# Shaping a nanobody against CsgE

How does a protein grip a surface where oily and charged groups lie side by side? This site on the curli production assembly/transport component CsgE from Anaeromyxobacter is built mostly from strands, mixing tryptophans, arginines and backbone edges. A partner must cover nonpolar surface without stranding polar groups.

Target: MGTIYRVSWMARQEDQVQLQVDVVDDTTSEVIVRDWIFVPVTATQADAAAAVSAAAQRAYQLDQERRSAEALFMGLSGSIG

Starting nanobody: QVQLQESGGGLVQTGGSLRLSCKASGRISDFAEMAWSRQAPGKQREFVASIDIKSGKTYYSGSVKGRFTVSRDNAKETVYLQMNDLKPEDSAVYYCAAIKDPDDPDSPWVPPYWGRGTQVTVSS

Predicted complex (target, then binder):
């Protein structure tokens, strides 16, 4: 797949860590969408990894839904079921 | 040290538009990134949009991409958020943030500097 996600920076805010999550087109290195999540400083690595993955997947899904809707209304594209 | 002051919030109907401003008390060129976030009651603060100060590249959350546009005016030390096609789900207090370069050895892990927020309410 040509789409990945990564944490592009982080900062601690009291008892939480703020993580910036980018969904990136691996071929062009373009950031498709961005989001922030906040995880407790006490979170396990597994919990943090799951939260990052979930945030990236949700952010990407929203972008794909927007693109599909725009394609339908521009009159030049079909729908993806 | 930097103070951020948001303005431009208010009440608007679904489908409407609103433009927010964030004026910095210092130079925005001292930061790597300026961002907008929002927080609705009972929810965590949510990323909305940001702009890389050096390159001018813009970034958006999946929920606002295509509807919102972030921009800057370095001469006025101001960042803007143009919000179009507003929905009730966009109702929140909108906060501006200034972010130091995380790779800068003088500023590693520095939290964002936050503004005081401006309320946006989108009615049905």
């Amino acid at each position: 797949m040509g789409t990945i996600y990564r944490v592009s920076w982080m900062a601690r805010q009291e008892d939480q860590v703020q993580l910036q999550v980018d969904v990136v087109d691996d071929t062009t290195s373009e950031v498709i969408v961005r989001d922030w999540i906040f995880v407790p400083v006490t979170a396990t690595q597994a919990d943090a990894a799951a939260a990052v993955s979930a945030a990236a997947q949700r952010a990407y899904q929203l972008d794909q839904e927007r693109r599909s809707a725009e394609a339908l209304f521009m009159g030049l594209s079909g729908s993806i079921g | 040290q930097v103070q951020l002051q948001e303005s431009g919030g208010g009440l608007v109907q679904t489908g409407g538009s609103l433009r927010l401003s964030c004026k910095a008390s210092g130079r925005i060129s001292d930061f790597a990134e300026m961002a907008w976030s929002r927080q609705a009651p009972g929810k965590q603060r949510e990323f909305v949009a940001s702009i890389d100060i050096k390159s001018g590249k813009t970034y958006y959350s999946g929920s606002v991409k295509g509807r919102f546009t972030v921009s800057r005016d370095n001469a006025k030390e101001t960042v803007y958020l143009q919000m179009n096609d507003l929905k009730p789900e966009d109702s929140a207090v909108y906060y501006c943030a200034a972010i130091k370069d995380p790779d800068d050895p003088d500023s590693p892990w520095v939290p964002p500097y936050w503004g005081r927020g401006t309320q946006v309410t989108v009615s049905s």

Every structure here is predicted, and every outcome comes from computation rather than measurement. Numbering runs sequentially along each chain, not by an antibody scheme. All replacements are in the nanobody, whose starting sequence is the first running best.

## Glu33Met, Tyr59Phe, Pro112Arg

Glu33 in CDR1 forms a salt bridge with target Arg34, Tyr59 in CDR2 lies against target Val31 and Arg34, and Pro112 in CDR3 grazes target Trp9. What follows from replacing all three?

Prediction: The design ranks far lower. No reliable pose emerges; losing the salt bridge may contribute.

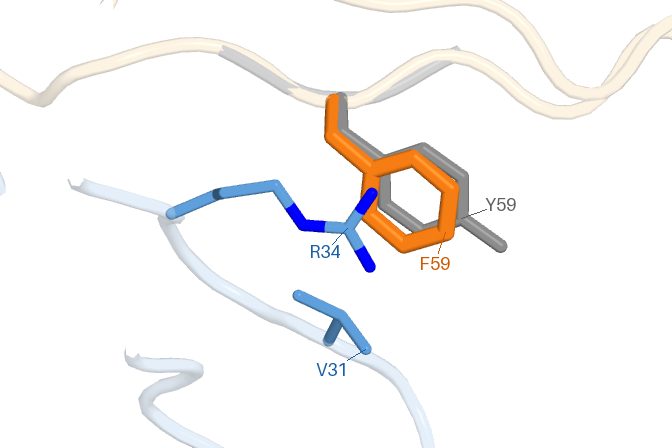
Tyr59Phe overlaid on the earlier pose near target Val31 and Arg34, with old side chains gray, new ones orange and target residues blue. Dashes in these pictures mark polar contacts in a single prediction; the description keeps to bonds found in a majority of the models.

## Pro102Phe, Pro112Tyr

Both CDR3 prolines meet target Trp9, Pro112 only lightly. Do aromatic rings serve better?

Prediction: The ranking is essentially unchanged, so the running best stays. Tyr112 contacts target Trp9, Ala11, Gln13 and Trp36 and hydrogen-bonds to Gln18, while Phe102 finds no lasting partner. Gain and loss may cancel.

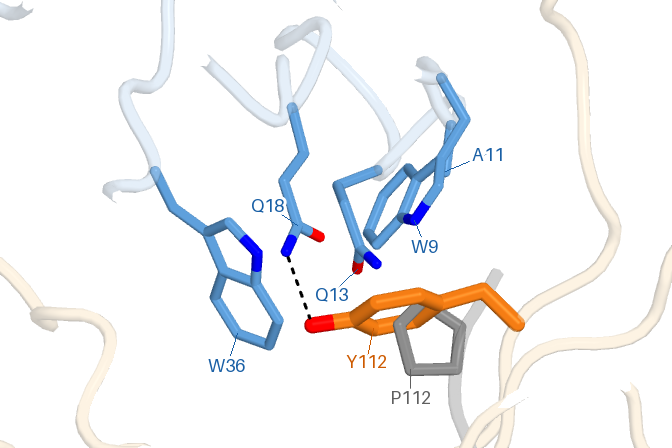
Pro112Tyr near target Trp9, Gln18 and Trp36.

## Ile99Asp, Pro102Ile

Ile99 in CDR3 rests against target Trp9 and Trp36, and Pro102 against Trp9. How do an acid and a branched hydrocarbon fare?

Prediction: The pair is predicted to destabilize the complex severely. The pose is uncertain, but burying a carboxylate beside tryptophans could be costly.

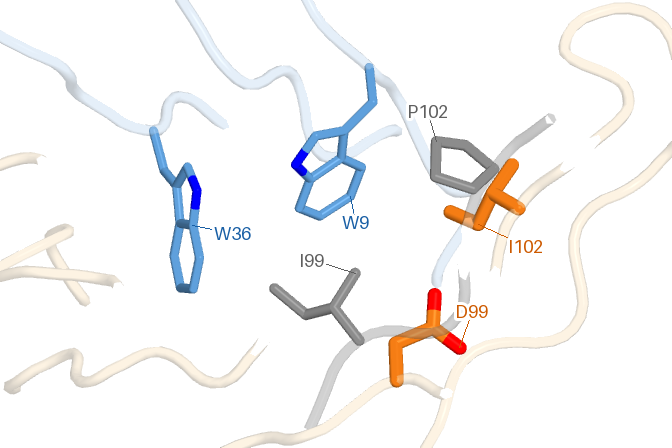
Ile99Asp and Pro102Ile overlaid on the earlier pose, by target Trp9 and Trp36.

## Ser50Pro, Tyr59Leu, Pro112Leu

Ser50 in CDR2 hydrogen-bonds to target Arg34, which Tyr59 also touches; Pro112 skims target Trp9. What if all become aliphatic?

Prediction: Binding is much less likely, by the model. No placement is dependable. Proline lacks serine's hydroxyl and may also distort the strand.

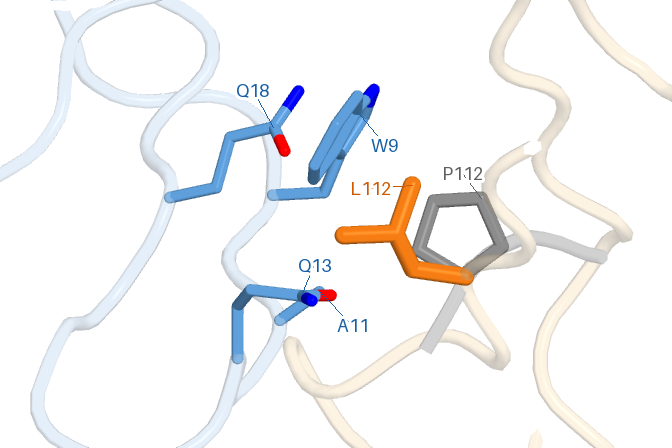
Pro112Leu near target Trp9 and Ala11.

## Glu33Asp, Ile99Asp, Pro112Arg

Glu33 pairs with target Arg34, Ile99 meets both target tryptophans, and Pro112 brushes Trp9. Can the site take a shorter acid and two new charges?

Prediction: The design ranks lower. Without a trustworthy pose the cause stays open, though Asp99 is again suspect.

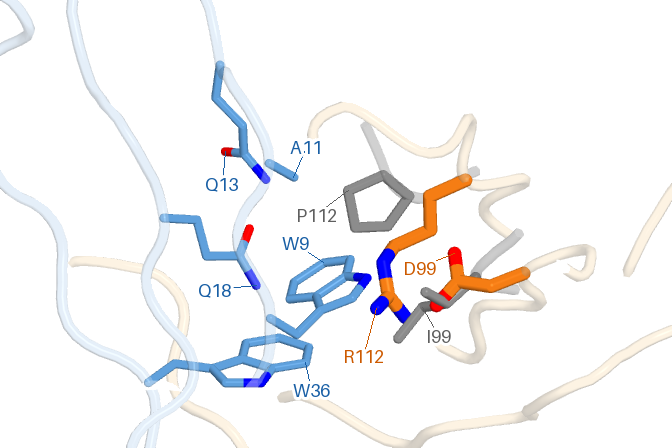
Pro112Arg and Ile99Asp near target Trp9 and Trp36.

## Ser50Phe, Ile99Tyr, Pro112Tyr

Ser50 bonds to target Arg34, while Ile99 and, faintly, Pro112 touch target Trp9. Is there room for three rings?

Prediction: These replacements are predicted to diminish binding sharply. The pose is unresolved. Tyr112 was accommodated earlier, so crowding at 50 or 99 seems likelier.

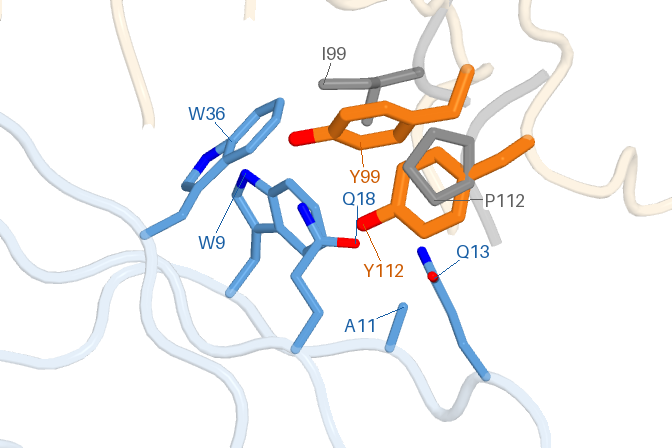
Ile99Tyr and Pro112Tyr overlaid on the earlier pose, by target Trp9 and Trp36.

## Glu33Asp, Ser50Thr, Pro112Ser

Glu33 and Ser50 both hold target Arg34; Pro112 sits loosely by target Trp9. Do close chemical relatives and a small serine suffice?

Prediction: The modelled interface deteriorates. Asp33 loses the salt bridge, Thr50 scarcely reaches Arg34, and the backbone bond from nanobody Tyr60 to Arg34 disappears. Precise reach apparently matters here.

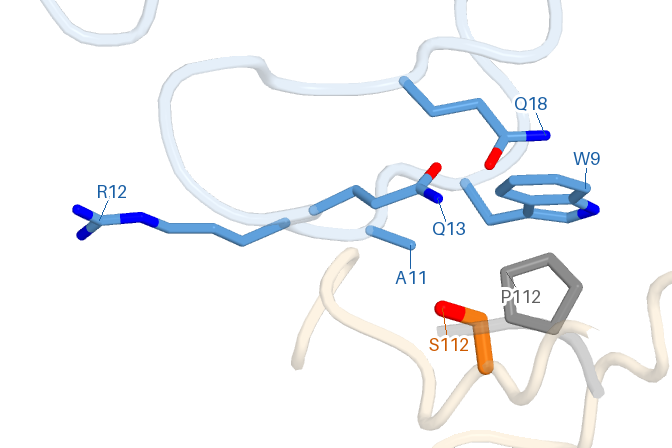
Pro112Ser near target Ala11 and Arg12.

## Ile99Arg, Pro102Asn

Ile99 contacts target Trp9 and Trp36, and Pro102 contacts Trp9. What happens when both turn polar?

Prediction: The design ranks higher and becomes the running best. Arg99 keeps only Trp9, Asn102 grazes target Trp9 and Met10, and Pro112 settles onto Trp9. Arginine's long chain can lie against a ring, but these contacts do not clearly explain the gain.

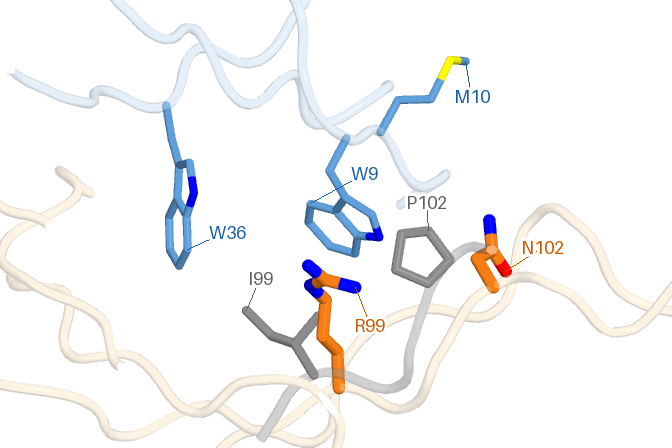
Ile99Arg and Pro102Asn near target Trp9, Met10 and Trp36.

## Glu33Arg, Val110Leu

Glu33 pairs with target Arg34, and Val110 in CDR3 lightly touches target Trp9 and Ala11. What do a charge reversal and a longer side chain bring?

Prediction: The complex is predicted to be greatly destabilized. No convincing pose remains, plausibly because attraction to Arg34 becomes repulsion.

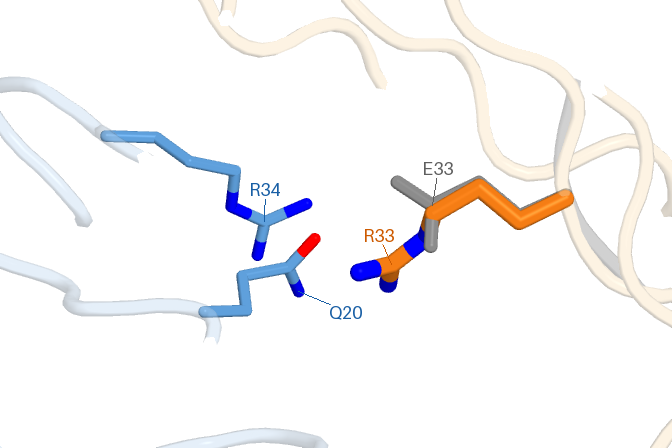
Glu33Arg overlaid on the earlier pose, by target Gln20 and Arg34.

## Trp109Met, Val110Ala

Trp109 in CDR3 covers target Met10, Ala11, Arg12 and Val17, while Val110 makes only glancing contact. What if both shrink?

Prediction: The modelled interface improves, giving a new running best. Met109 keeps Met10 and Ala11 and forms a backbone hydrogen bond with Arg12. Nanobody Lys100 now bonds to target Trp9, and Asn102 to the Met10 backbone. Less bulk may let the loop approach the strand.

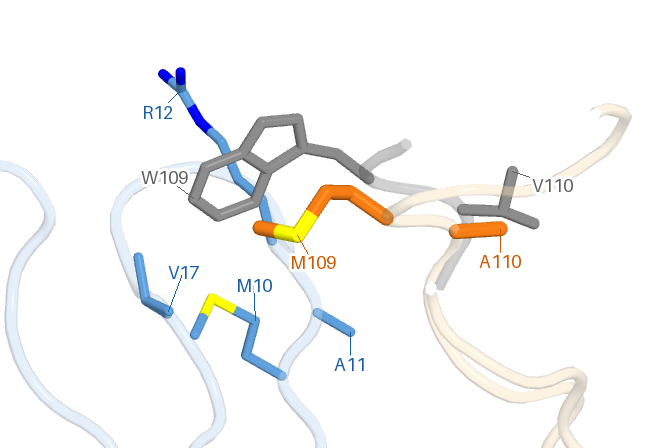
Trp109Met and Val110Ala near target Met10, Ala11, Arg12 and Val17.

## Asn102Lys, Pro112Thr

Asn102 bonds to the backbone of target Met10, and Pro112 rests on target Trp9. Can lysine and threonine take over?

Prediction: This design is less likely to bind, by the model. Lys102 merely brushes target Ser8, Thr112 makes faint contacts, and the bonds from Lys100 and Met109 vanish, suggesting a loosened loop.

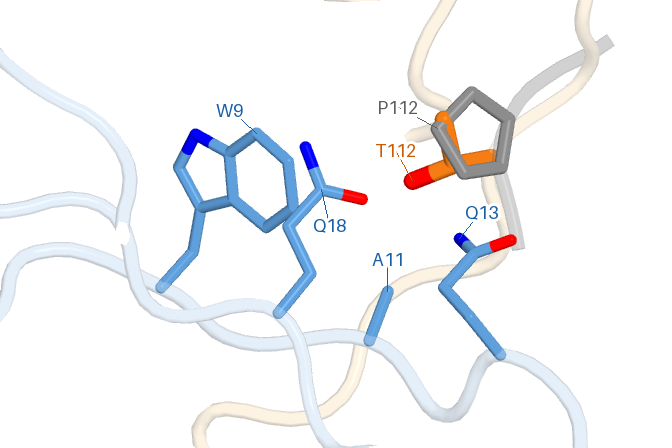
Pro112Thr near target Trp9 and Ala11.

## Ala35Gln, Arg99Leu, Pro112Met

Ala35 in CDR1 touches target Trp36; Arg99 and Pro112 touch target Trp9. How does this combination fit?

Prediction: It ranks far lower. Gln35 still meets Trp36, but Leu99 and Met112 lose steady contact, and Asn102 leaves Trp9. The larger residue at 35 may displace the nanobody, though nothing isolates it.

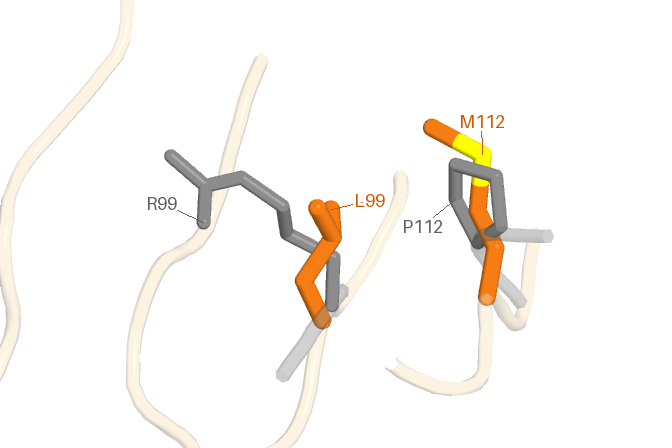
Arg99Leu and Pro112Met, with the old binder overlaid on the new pose and no target residue close enough to draw.

## Glu33Gly, Ser50Lys

Both original residues engage target Arg34. Can glycine and lysine stand in?

Prediction: Modelled binding diminishes steeply. The pose is indeterminate; removing an acid and adding a positive charge probably disfavors the nearby arginine.

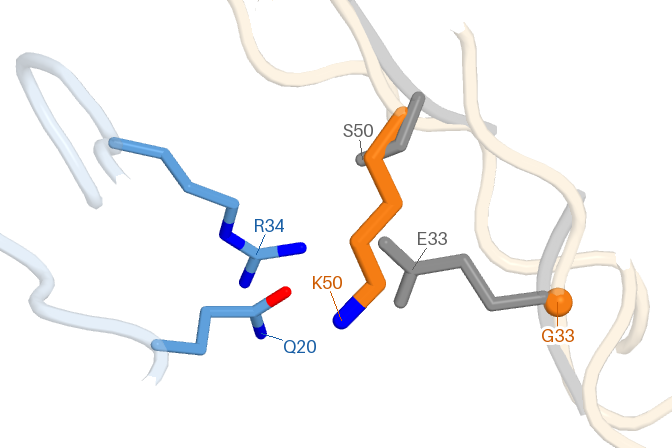
Ser50Lys and Glu33Gly overlaid on the earlier pose, by target Gln20 and Arg34.

## Tyr59Trp, Pro112Tyr

Tyr59 lies on target Val31 and Arg34, and Pro112 on target Trp9. What do bigger rings offer?

Prediction: The design ranks lower. Trp59 keeps the same partners and Tyr112 adds target Gln18 and Trp36, but the hydrogen bonds from Lys100 and Asn102 disappear. Extra bulk may shift CDR3.

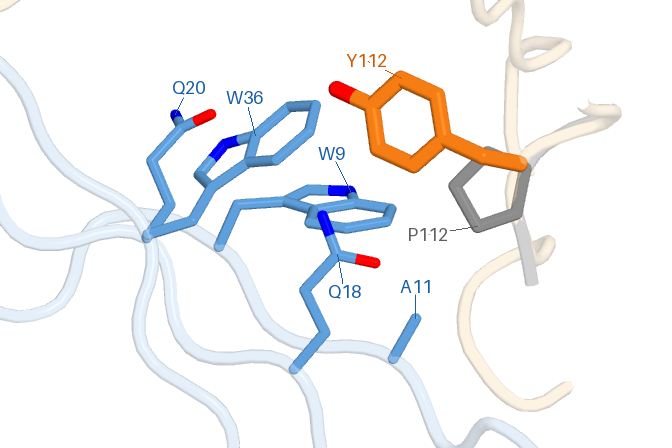
Pro112Tyr near target Trp9, Gln18 and Trp36.

## Glu33Tyr, Tyr59Glu, Arg99Leu

Glu33 and Tyr59 flank target Arg34, while Arg99 lies near it and touches target Trp9. Can acid and ring trade places, with leucine at 99?

Prediction: The model makes binding far less likely. It finds no credible pose, suggesting that the relocated acid cannot compensate.

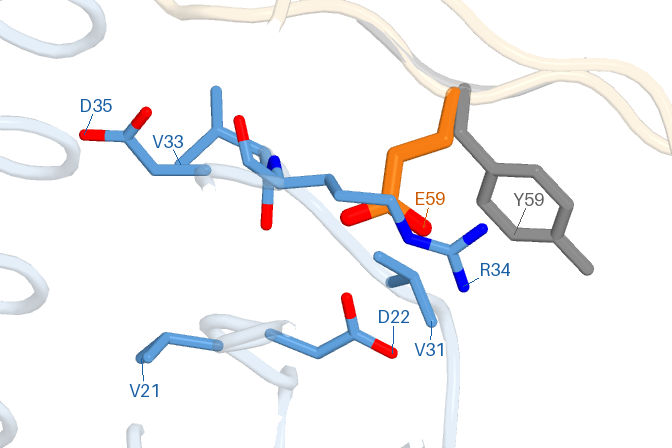
Tyr59Glu overlaid on the earlier pose, by target Val31, Arg34 and Asp35.

## Arg99Ile, Asn102Pro

Arg99 touches target Trp9 close to the like-charged Arg34, and Asn102 bonds to target Met10. What does restoring the starting residues do?

Prediction: The modelled interface deteriorates. Both still touch Trp9, but proline cannot make asparagine's hydrogen bond, and the Lys100 bond also goes. Those losses may be responsible.

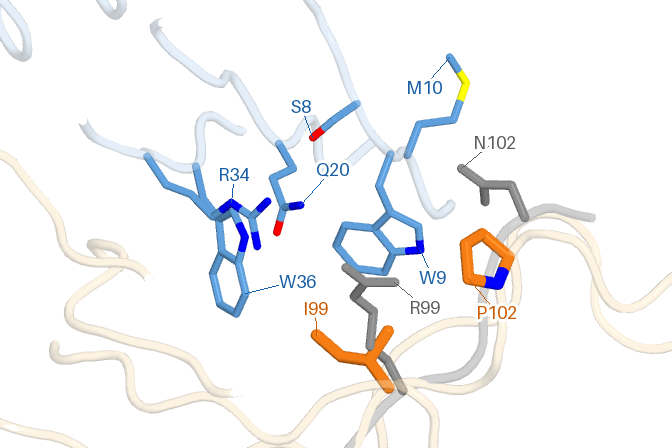
Arg99Ile and Asn102Pro near target Trp9, Met10 and Arg34.

## Arg99Ile, Ala110Val, Pro112Val

Arg99 and Pro112 lie against target Trp9, which Ala110 only skims. How do three branched hydrocarbons fare?

Prediction: Together they are predicted to boost binding, and this becomes the running best. All three contact Trp9, Val110 forms a backbone bond with target Met10, Val112 reaches target Ala11, and Glu33 bonds to Trp9. Nonpolar packing and one less charge near Arg34 may outweigh the lost Lys100 and Asn102 bonds.

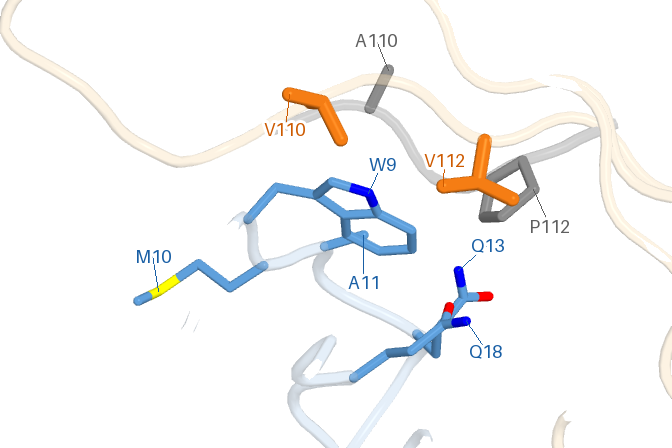
Pro112Val and Ala110Val near target Trp9, Met10 and Ala11.

## Ile99Trp, Met109Lys

Ile99 touches target Trp9, and Met109 covers target Met10, Ala11 and Val17. What do a large ring and a charge change?

Prediction: The design ranks far lower. Trp99 adds target Trp36, but Lys109 hardly touches Met10, and the hydrogen bonds from Glu33 and Val110 are lost. Lysine probably suits this nonpolar patch poorly, and tryptophan may crowd the loop.

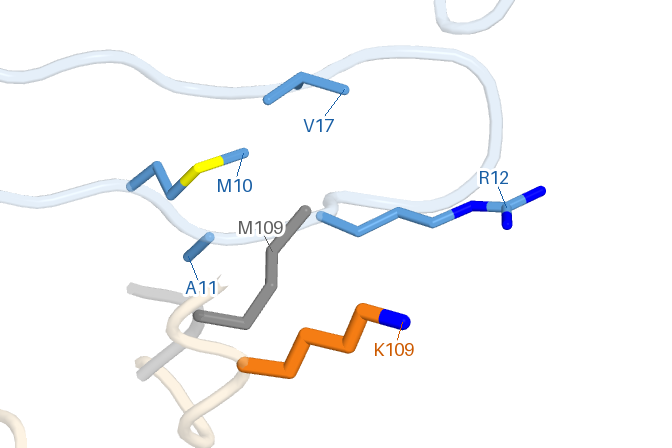
Met109Lys near target Met10, Ala11 and Val17.

## What does this target want?

The overall best comes from Arg99Ile, Ala110Val and Pro112Val. It ranks far above the start, with a moderately confident predicted interface, and its net changes are Pro102Asn, Trp109Met and Pro112Val.

Final nanobody: QVQLQESGGGLVQTGGSLRLSCKASGRISDFAEMAWSRQAPGKQREFVASIDIKSGKTYYSGSVKGRFTVSRDNAKETVYLQMNDLKPEDSAVYYCAAIKDNDDPDSPMVPVYWGRGTQVTVSS

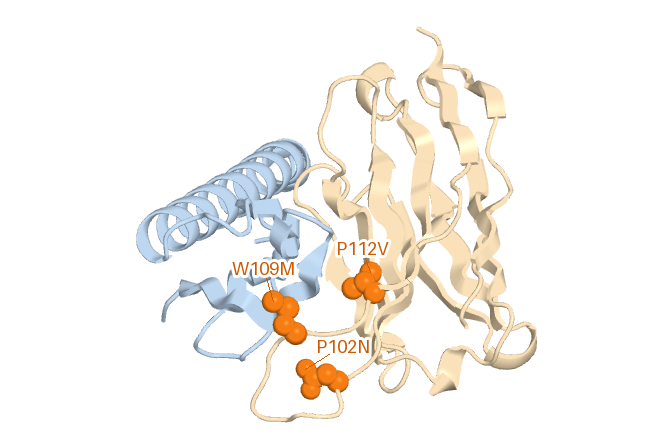
The final complex, with target pale blue, binder pale orange and side chains differing from the start as orange spheres.

Around target Arg34, the predictions favor an acid with the reach of Glu33, a small hydroxyl at Ser50 and the ring of Tyr59. Along target Trp9, Met10 and Ala11, they favor moderate nonpolar side chains: Ile99, Met109, Val110 and Val112. Arginine is also accommodated at 99, and Asn102 is retained, though its final role is unclear.

Ala35, Ser37, Phe47 and Trp114 of the nanobody cover target Trp36, Tyr60 pairs with the Arg34 backbone, and Lys65 forms a salt bridge with target Asp63. Of these, only Ala35 was varied.

The predictions discourage replacing Glu33 or Ser50, putting an acid or a large ring at 99, and placing lysine at 109. Because replacements always came in groups, each preference remains an inference.